Variants of a minibinder against ribosomal protein bL9

The target is large ribosomal subunit protein bL9 from Candidatus Peregrinibacteria.

Target sequence: MEILLLEDINGIGKKNDLLIVGDGFALNFLLPQRKALVATPTVRKRYAEQIRRRAEEKEREKQTQQQAAQALAGKSITFIRKATKAGKLYGAISEENIAAALAEQLQITFPAGDVQIADPIKAVGSFKVTLAVGAQTYPLTVNVKAEGK

Starting binder sequence: SEEMLRALEEAFRAMEESSDPLIHRHRRRLIAIIFEPGSTRRSLKRDVRRLLERFERESGDERIKRLFRRFFRLMEEQ

A model of the two together, with the target as the first chain:
């Protein structure tokens, strides 16, 4: 069902978000506790200004994230890791490792949860991962080199 | 109850701060359960229970386990 949040609920949304949530969660835990309203025409009319302002904030946040992802065009990040003589890593490179490297090497803040690794990165070499921004995706090249080279 | 929602928020905050990819996978599963169209009170409780059981087996993070157990216990009391 579509609901209007009346307060910030971490992990779910912010005050004045219009969200589609599961009926079980809304009917049993949000609506009875007065944490949300059903997004009826009357509710949308009454809260129209707050809804508009929140939508504008979300659009600005999305544009900022899109600009950060677009700045990655033609760029790569590099990991130097301990590897076997066969070039295998002792631990795979994670989404969190990639997010940290983006901040550290390219000065770009990007959520680890929006980094997509299709095939585990467990060896030296060059790999591609995907950065998700809403409905858009952006490729990122990940280079892995053995320590001591 | 309000106590249950606060427990959920605390669990989410702890999972968001983790550097462990497994913890983030469980966080995404919890979000999917909360947003599942056509869910009922019974199906929601069942799915959260199954997620907690998986989390207990797969994670070594005792703080996050404790927070998730508290959330589930409060949800069961509803």
């Amino acid at each position: 069902m579509e609901i209007l949040l009346l307060e910030d609920i971490n992990g779910i949304g912010k005050k004045n978000d219009l969200l589609i949530v599961g009926d079980g969660f809304a009917l049993n835990f949000l609506l009875p506790q007065r944490k949300a309203l059903v997004a009826t025409p009357t509710v949308r009319k009454r809260y129209a200004e707050q809804i508009r302002r929140r939508a504008e904030e979300k659009e600005r946040e999305k544009q900022t994230q899109q600009q950060a992802a677009q700045a990655l065009a033609g760029k790569s990040i590099t990991f130097i890791r301990k590897a076997t003589k066969a070039g295998k890593l002792y631990g795979a490179i994670s989404e969190e490792n990639i997010a940290a490297a983006l901040a550290e090497q390219l000065q770009i803040t990007f959520p680890a949860g929006d980094v997509q690794i299709a095939d585990p990165i467990k060896a030296v070499g060059s790999f591609k991962v995907t950065l998700a921004v809403g409905a858009q995706t952006y490729p990122l090249t990940v280079n892995v080199k053995a320590e001591g080279k | 109850s309000e106590e249950m929602l606060r427990a959920l928020e605390e669990a989410f905050r702890a999972m968001e701060e983790s550097s462990d990819p497994l913890i983030h996978r469980h966080r995404r599963r919890l979000i999917a359960i909360i947003f599942e169209p056509g869910s009922t009170r019974r199906s929601l409780k069942r799915d959260v229970r199954r997620l907690l059981e998986r989390f207990e087996r797969e994670s070594g993070d005792e703080r996050i386990k404790r927070l998730f157990r508290r959330f589930f216990r409060l949800m069961e009391e509803q």

All structures and effects on binding described here are computed predictions, and none comes from a laboratory measurement.

1. Q: What does I34->P, in the binder's second helix, do to the starting design? A: It brings a large predicted loss of binding. Binder I34 rests against target F25 and forms a backbone-to-backbone hydrogen bond with target G22, while the proline variant has no reliably modelled bound position. Proline lacks an amide hydrogen and tends to distort helices, so it may displace the backbone that makes this bond.

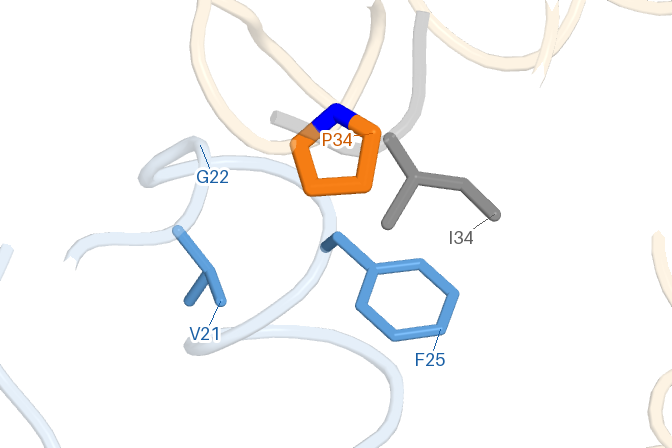
The I34->P swap, overlaid on the earlier pose, with the old side chain in gray, the new one in orange and target V21, G22 and F25 in blue. The close-ups each come from a single predicted structure, whose polar contacts are dashed; the discussion ignores those that don't recur across predictions.

2. Q: How does S39->Y fare in the loop after the binder's second helix? A: The variant is predicted to bind much more weakly. Binder S39 hydrogen-bonds to the backbone of target G24 through both its own backbone and its side chain. With tyrosine, no convincing complex emerges, perhaps because the ring is too large for a spot so near the target's main chain.

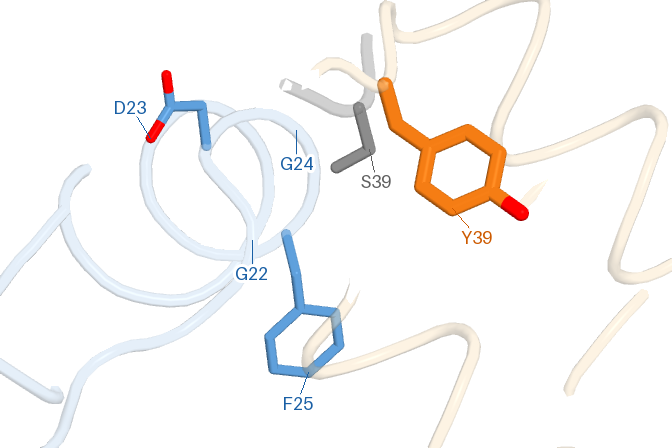
The S39->Y swap, overlaid on the earlier pose, beside target G22, D23, G24 and F25.

3. Q: What follows from L8->R in the binder's first helix? A: Predicted affinity falls sharply. Binder L8 lies against the ring of target F25, and the arginine variant cannot be placed on the target with confidence. A likely reason is the cost of putting a charge into a nonpolar contact.

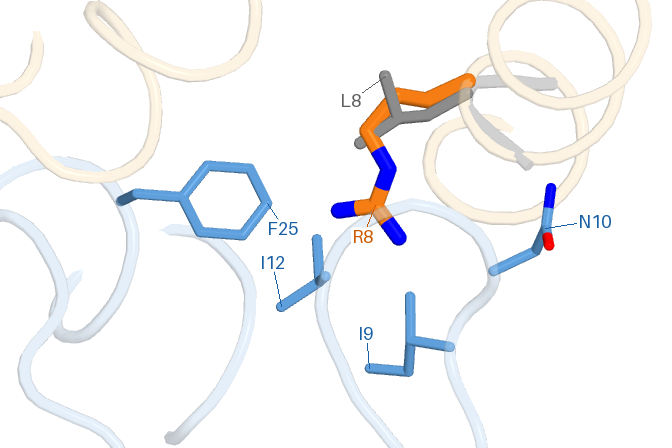
The L8->R swap, overlaid on the earlier pose, near target I9, N10, I12 and F25.

4. Q: And L8->V, at the same binder position? A: This swap is predicted to impair binding, though less severely than arginine. The binder's placement is again uncertain, so nothing firm can be said of valine's contacts. Valine is nonpolar, but it may be too short to reach target F25 as leucine does, and its beta-branched shape suits a helix less well.

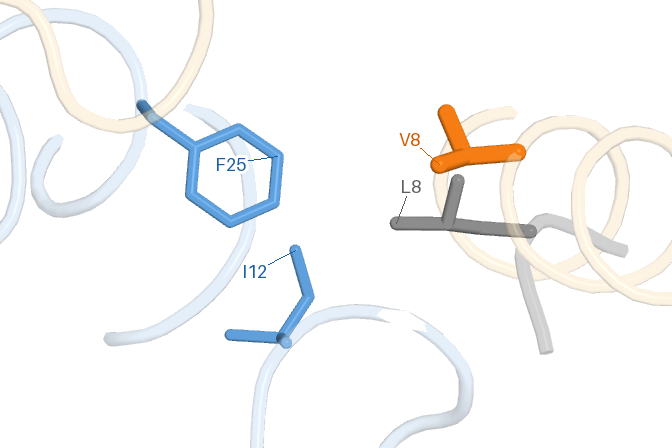
The L8->V swap with target I12 and F25.

5. Q: What is the effect of L5->F, also in the binder's first helix? A: The result is a large predicted gain. Binder L5 sits against target L30, Q33 and K35. Phenylalanine keeps those neighbors and also reaches target I9, F25 and F29, which suggests that its broad ring fills a hydrophobic hollow that leucine only partly occupies. This variant becomes the working design.

Elsewhere, the backbone of binder S1 gains a hydrogen bond to target Q33, and binder E2 comes near the like charge of target E7.

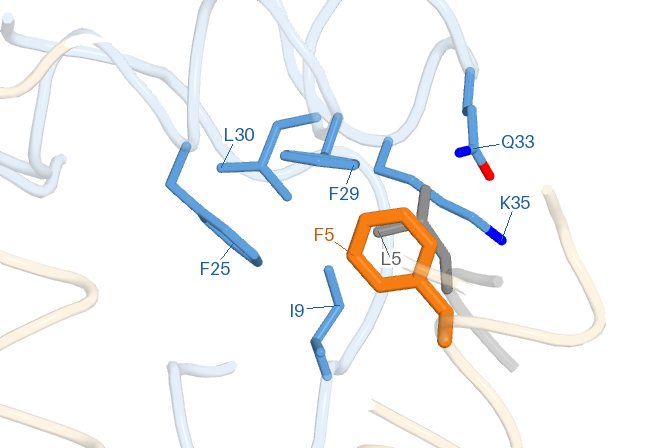
The L5->F swap among target I9, F25, F29, L30, Q33 and K35.

6. Q: How does the working design respond to F5->I? A: It is predicted to bind more weakly. Isoleucine still meets target I9 and K35 but gives up the ring's packing against target F25, F29, L30 and Q33. Hydrophobic character alone seems insufficient here, since neither leucine nor isoleucine spans the site. Binder F5 stays.

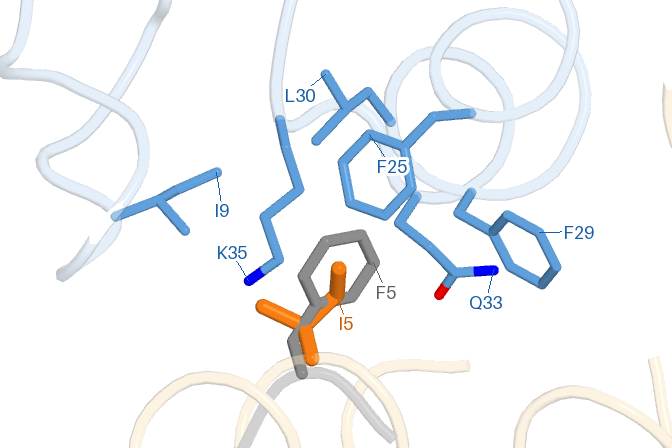
The F5->I swap among target I9, F25, F29, L30, Q33 and K35.

7. Q: What happens with I34->L in the binder's second helix? A: Predicted affinity rises, and the swap joins the working design. Leucine preserves both the backbone hydrogen bond with target G22 and the contact with target F25. Nearby, the backbone of binder G38 gains a hydrogen bond to target D23, while binder L8 eases away from target F25. Leucine favors helices more than isoleucine and far more than proline, so it may let this helix and the following loop settle better.

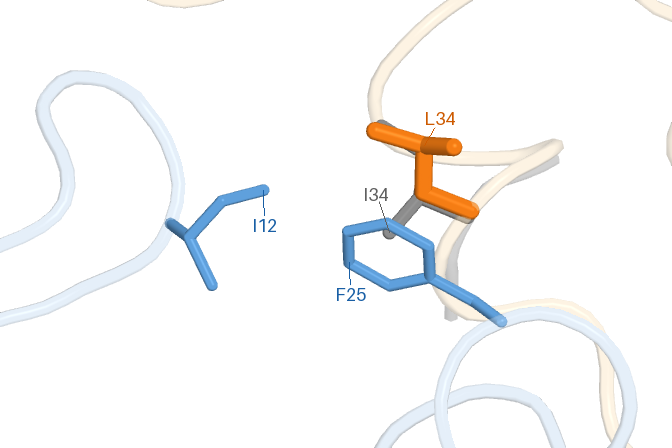
The I34->L swap with target I12 and F25.

8. Q: Does L8->M in the binder's first helix make a difference? A: Predicted binding is essentially unchanged, and leucine is kept. Binder L8 now only grazes target F25, whereas methionine nestles against target I12 and F25. Its greater flexibility may offset the added packing. Alongside the arginine and valine results, this suggests that the position needs a nonpolar side chain with at least leucine's reach.

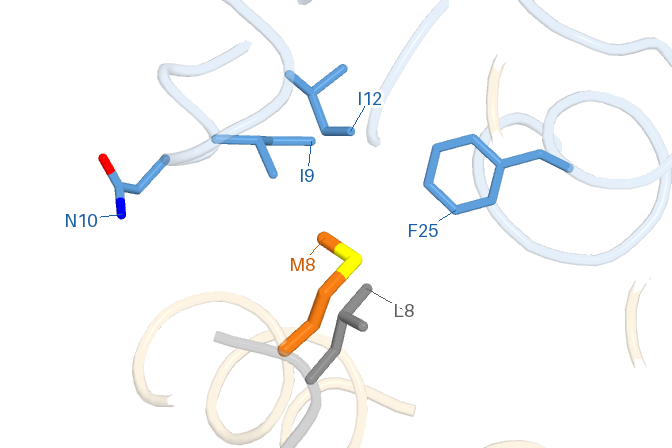
The L8->M swap near target I9, N10, I12 and F25.

9. Q: What comes of E2->R + E9->D, in the binder's opening loop and first helix? A: Predicted affinity holds level, so neither swap is carried forward. Binder E2 forms a salt bridge with target K35 but lies near the negative target E7; arginine loses both interactions and just brushes target Q33. The shorter binder D9 still contacts target N10, but lacks glutamate's hydrogen bond to that residue's backbone and its packing against target I9. The two effects could each be small or could cancel.

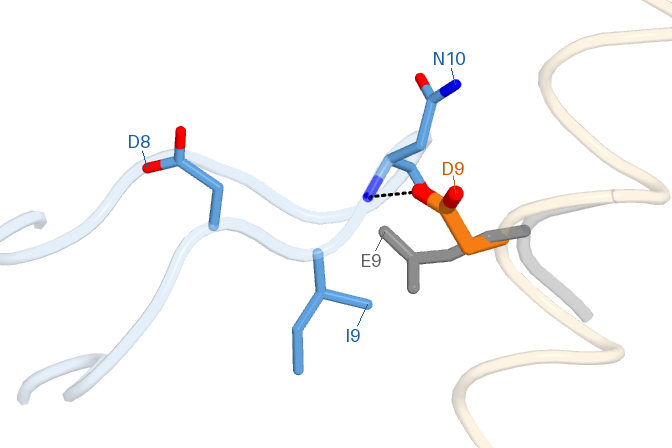
The E9->D swap beside target D8, I9 and N10.

10. Q: How does L44->W, in the binder's third helix, turn out? A: It is predicted to impair binding greatly. Binder L44 fits against target F25 and F29, and with tryptophan there is no dependable model of the complex. The double ring is probably too bulky for the space beside these two phenylalanines.

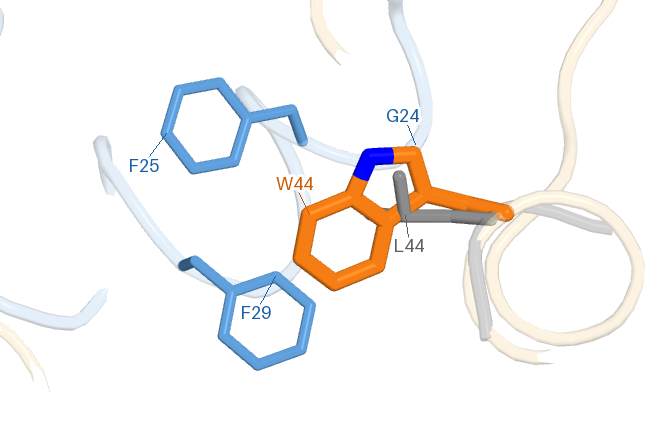
The L44->W swap, overlaid on the earlier pose, with target G24, F25 and F29.

11. Q: What about L44->Y? A: Tyrosine also gives a large predicted loss, and binder L44 remains. Leucine's fit against target F25 and F29 again gives way to an uncertain binding arrangement. Both results point to limited room, so an aromatic patch on a target need not welcome an aromatic partner at every position.

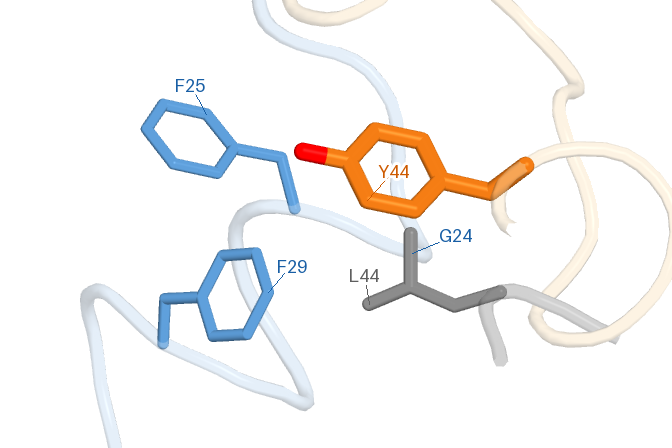
The L44->Y swap with target G24, F25 and F29.

12. Q: What does R28->K do in the binder's second helix? A: It leaves predicted binding about the same and is not adopted. Binder R28 makes a salt bridge with target E96, whereas lysine finds no lasting partner on the target. The bridge apparently contributes little, as is common for charge pairs exposed to water.

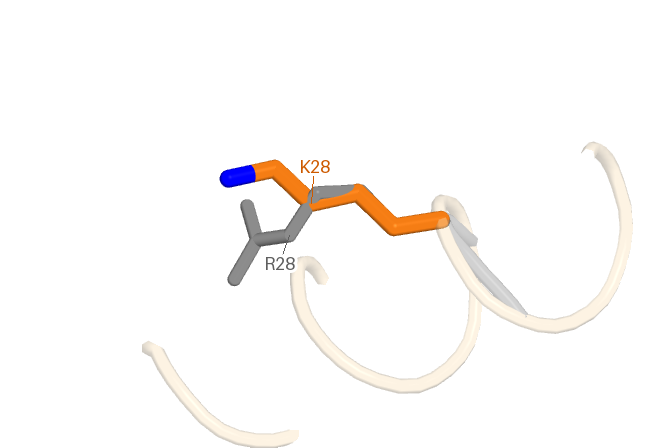
The R28->K swap, with the old binder overlaid on the new pose and no target residue near enough to draw.

13. Q: Where does E36->I, in the loop after the binder's second helix, leave the design? A: Predicted affinity falls, so glutamate stays. Both side chains only skim target G22 and D23, and the contacts do not explain the loss. One possibility is that a branched, nonpolar residue suits the shape or water exposure of this loop poorly.

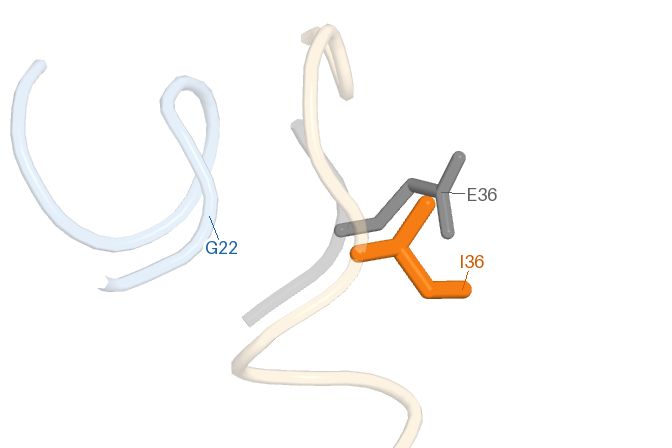
The E36->I swap near target G22.

14. Q: What is the outcome of I31->R + K45->I, in the binder's second and third helices? A: The pair is predicted to improve binding, and both swaps enter the working design. Binder I31 scarcely reaches target G11, while arginine hydrogen-bonds to the backbone of target G11 and I12. Binder position 45 has only a glancing contact with target F29 before and after, and binder R41 loses its hydrogen bond to target N28. Arginine is a good donor to backbone carbonyls and is a plausible source of the gain, but neither swap is tested alone, so the credit cannot be assigned.

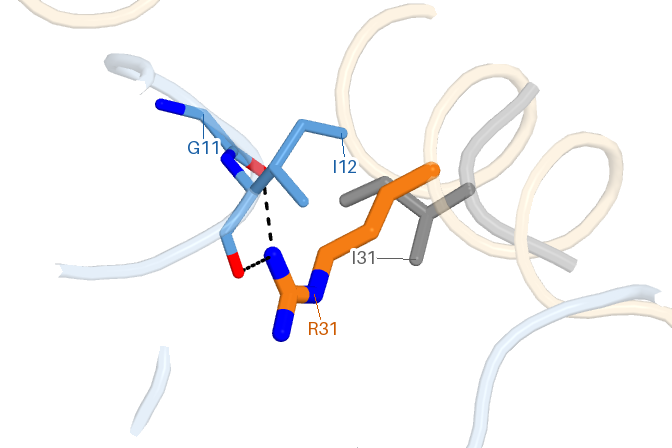
The I31->R swap beside target G11 and I12.

15. Q: How does S39->N, in the loop before the binder's third helix, compare? A: There is no appreciable predicted change, and serine is retained. Asparagine keeps serine's hydrogen bonding with target G24, extends it to the backbone of target D23 and F25, and leans on target G22. Binder F35 also gains a backbone hydrogen bond with target G22, and binder L44 meets target G24. A small polar residue seems to fit where tyrosine does not, but the extra hydrogen bonds may merely replace bonds to water.

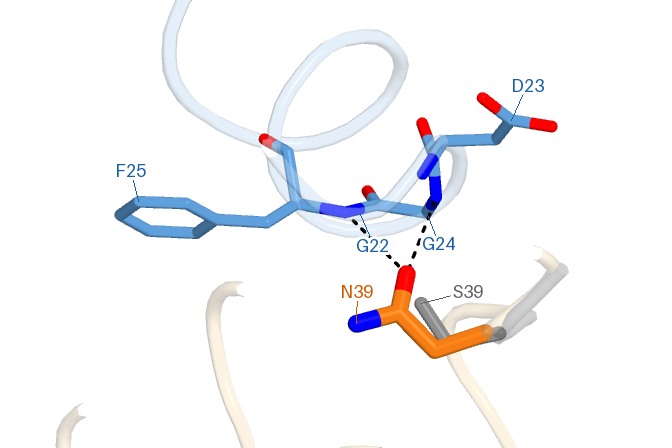
The S39->N swap, with the old binder overlaid on the new pose, beside target G22, D23, G24 and F25.

16. Q: What results from E2->K, a charge reversal near the binder's N-terminus? A: The variant is predicted to bind about as tightly as the working design, which stays as it is. Binder E2 is by now in only faint contact with target Q33 and K35, and lysine just grazes target Q33. Charge seems to matter little at such a loosely engaged position.

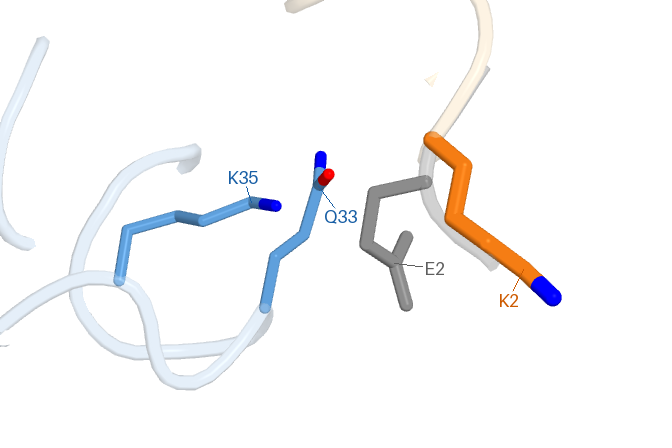
The E2->K swap near target Q33 and K35.

17. Q: And the opposite reversal, R6->E, in the binder's first helix? A: Predicted affinity stays about level, and the swap is set aside. Neither residue holds a steady contact with the target, which probably explains the indifference.

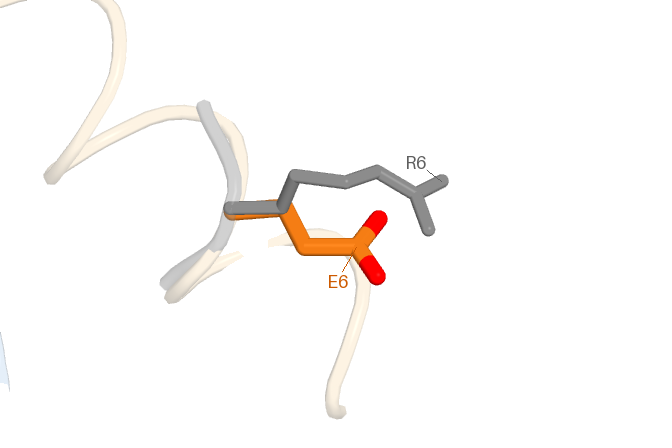
The R6->E swap, with no target residue near enough to draw.

18. Q: What does E36->Q do in the loop after the binder's second helix? A: Its predicted effect is neutral, so binder E36 is kept. Glutamine, like glutamate, lies at the very edge of contact with target G22 and D23. Given the predicted loss with isoleucine, the position may prefer a flexible polar side chain without needing a negative charge.

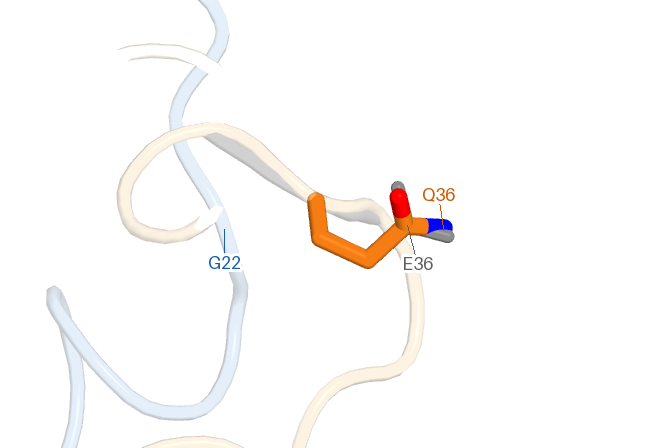
The E36->Q swap, with the old binder overlaid on the new pose, near target G22.

19. Q: How does H24->N in the binder's second helix fare? A: Predicted binding is much the same, and histidine remains. Neither side chain engages the target consistently, so this exchange of polar residues appears to leave the interface alone.

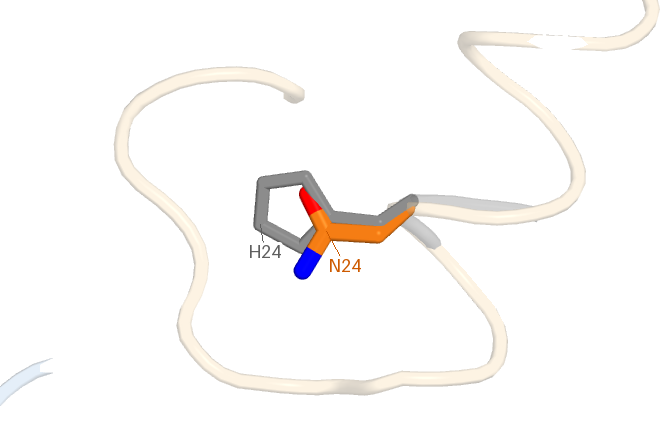
The H24->N swap, with the old binder overlaid on the new pose and no target residue near enough to draw.

The best design overall is variant 14, which carries L5->F + I31->R + I34->L + K45->I. It is predicted to bind much more tightly than the starting design, and its interface is modelled with confidence.

Final binder sequence: SEEMFRALEEAFRAMEESSDPLIHRHRRRLRAILFEPGSTRRSLIRDVRRLLERFERESGDERIKRLFRRFFRLMEEQ

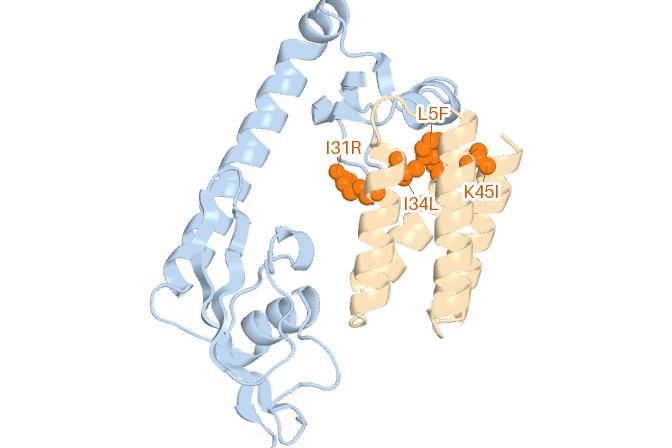
The whole final complex, with the target in pale blue, the binder in pale orange and the side chains that differ from the start as orange spheres.

The predictions favor a binder that covers the target's hydrophobic surface around I9, I12, F25, F29 and L30 with side chains of well-matched size. Among those tried, that means phenylalanine at binder position 5, leucine or methionine at 8, and leucine at 34 and 44. Binder M4 and M75 also lie against target F29, and binder F35 against target I12, I20 and V21, though no variant tests them.

Around this core, the predictions favor hydrogen bonds to the target's backbone. Binder L34 pairs with target G22, and a small polar residue at binder position 39, serine or asparagine, pairs with target G24. Binder R31 reaches target G11 and I12, although its predicted benefit is seen only together with I45. Binder positions 2, 6, 24 and 28 tolerate the swaps tried. On the binder, the predictions argue against proline at 34, bulky aromatic rings at 39 or 44, arginine or valine at 8, a smaller aliphatic residue at 5, and isoleucine in place of a polar residue at 36.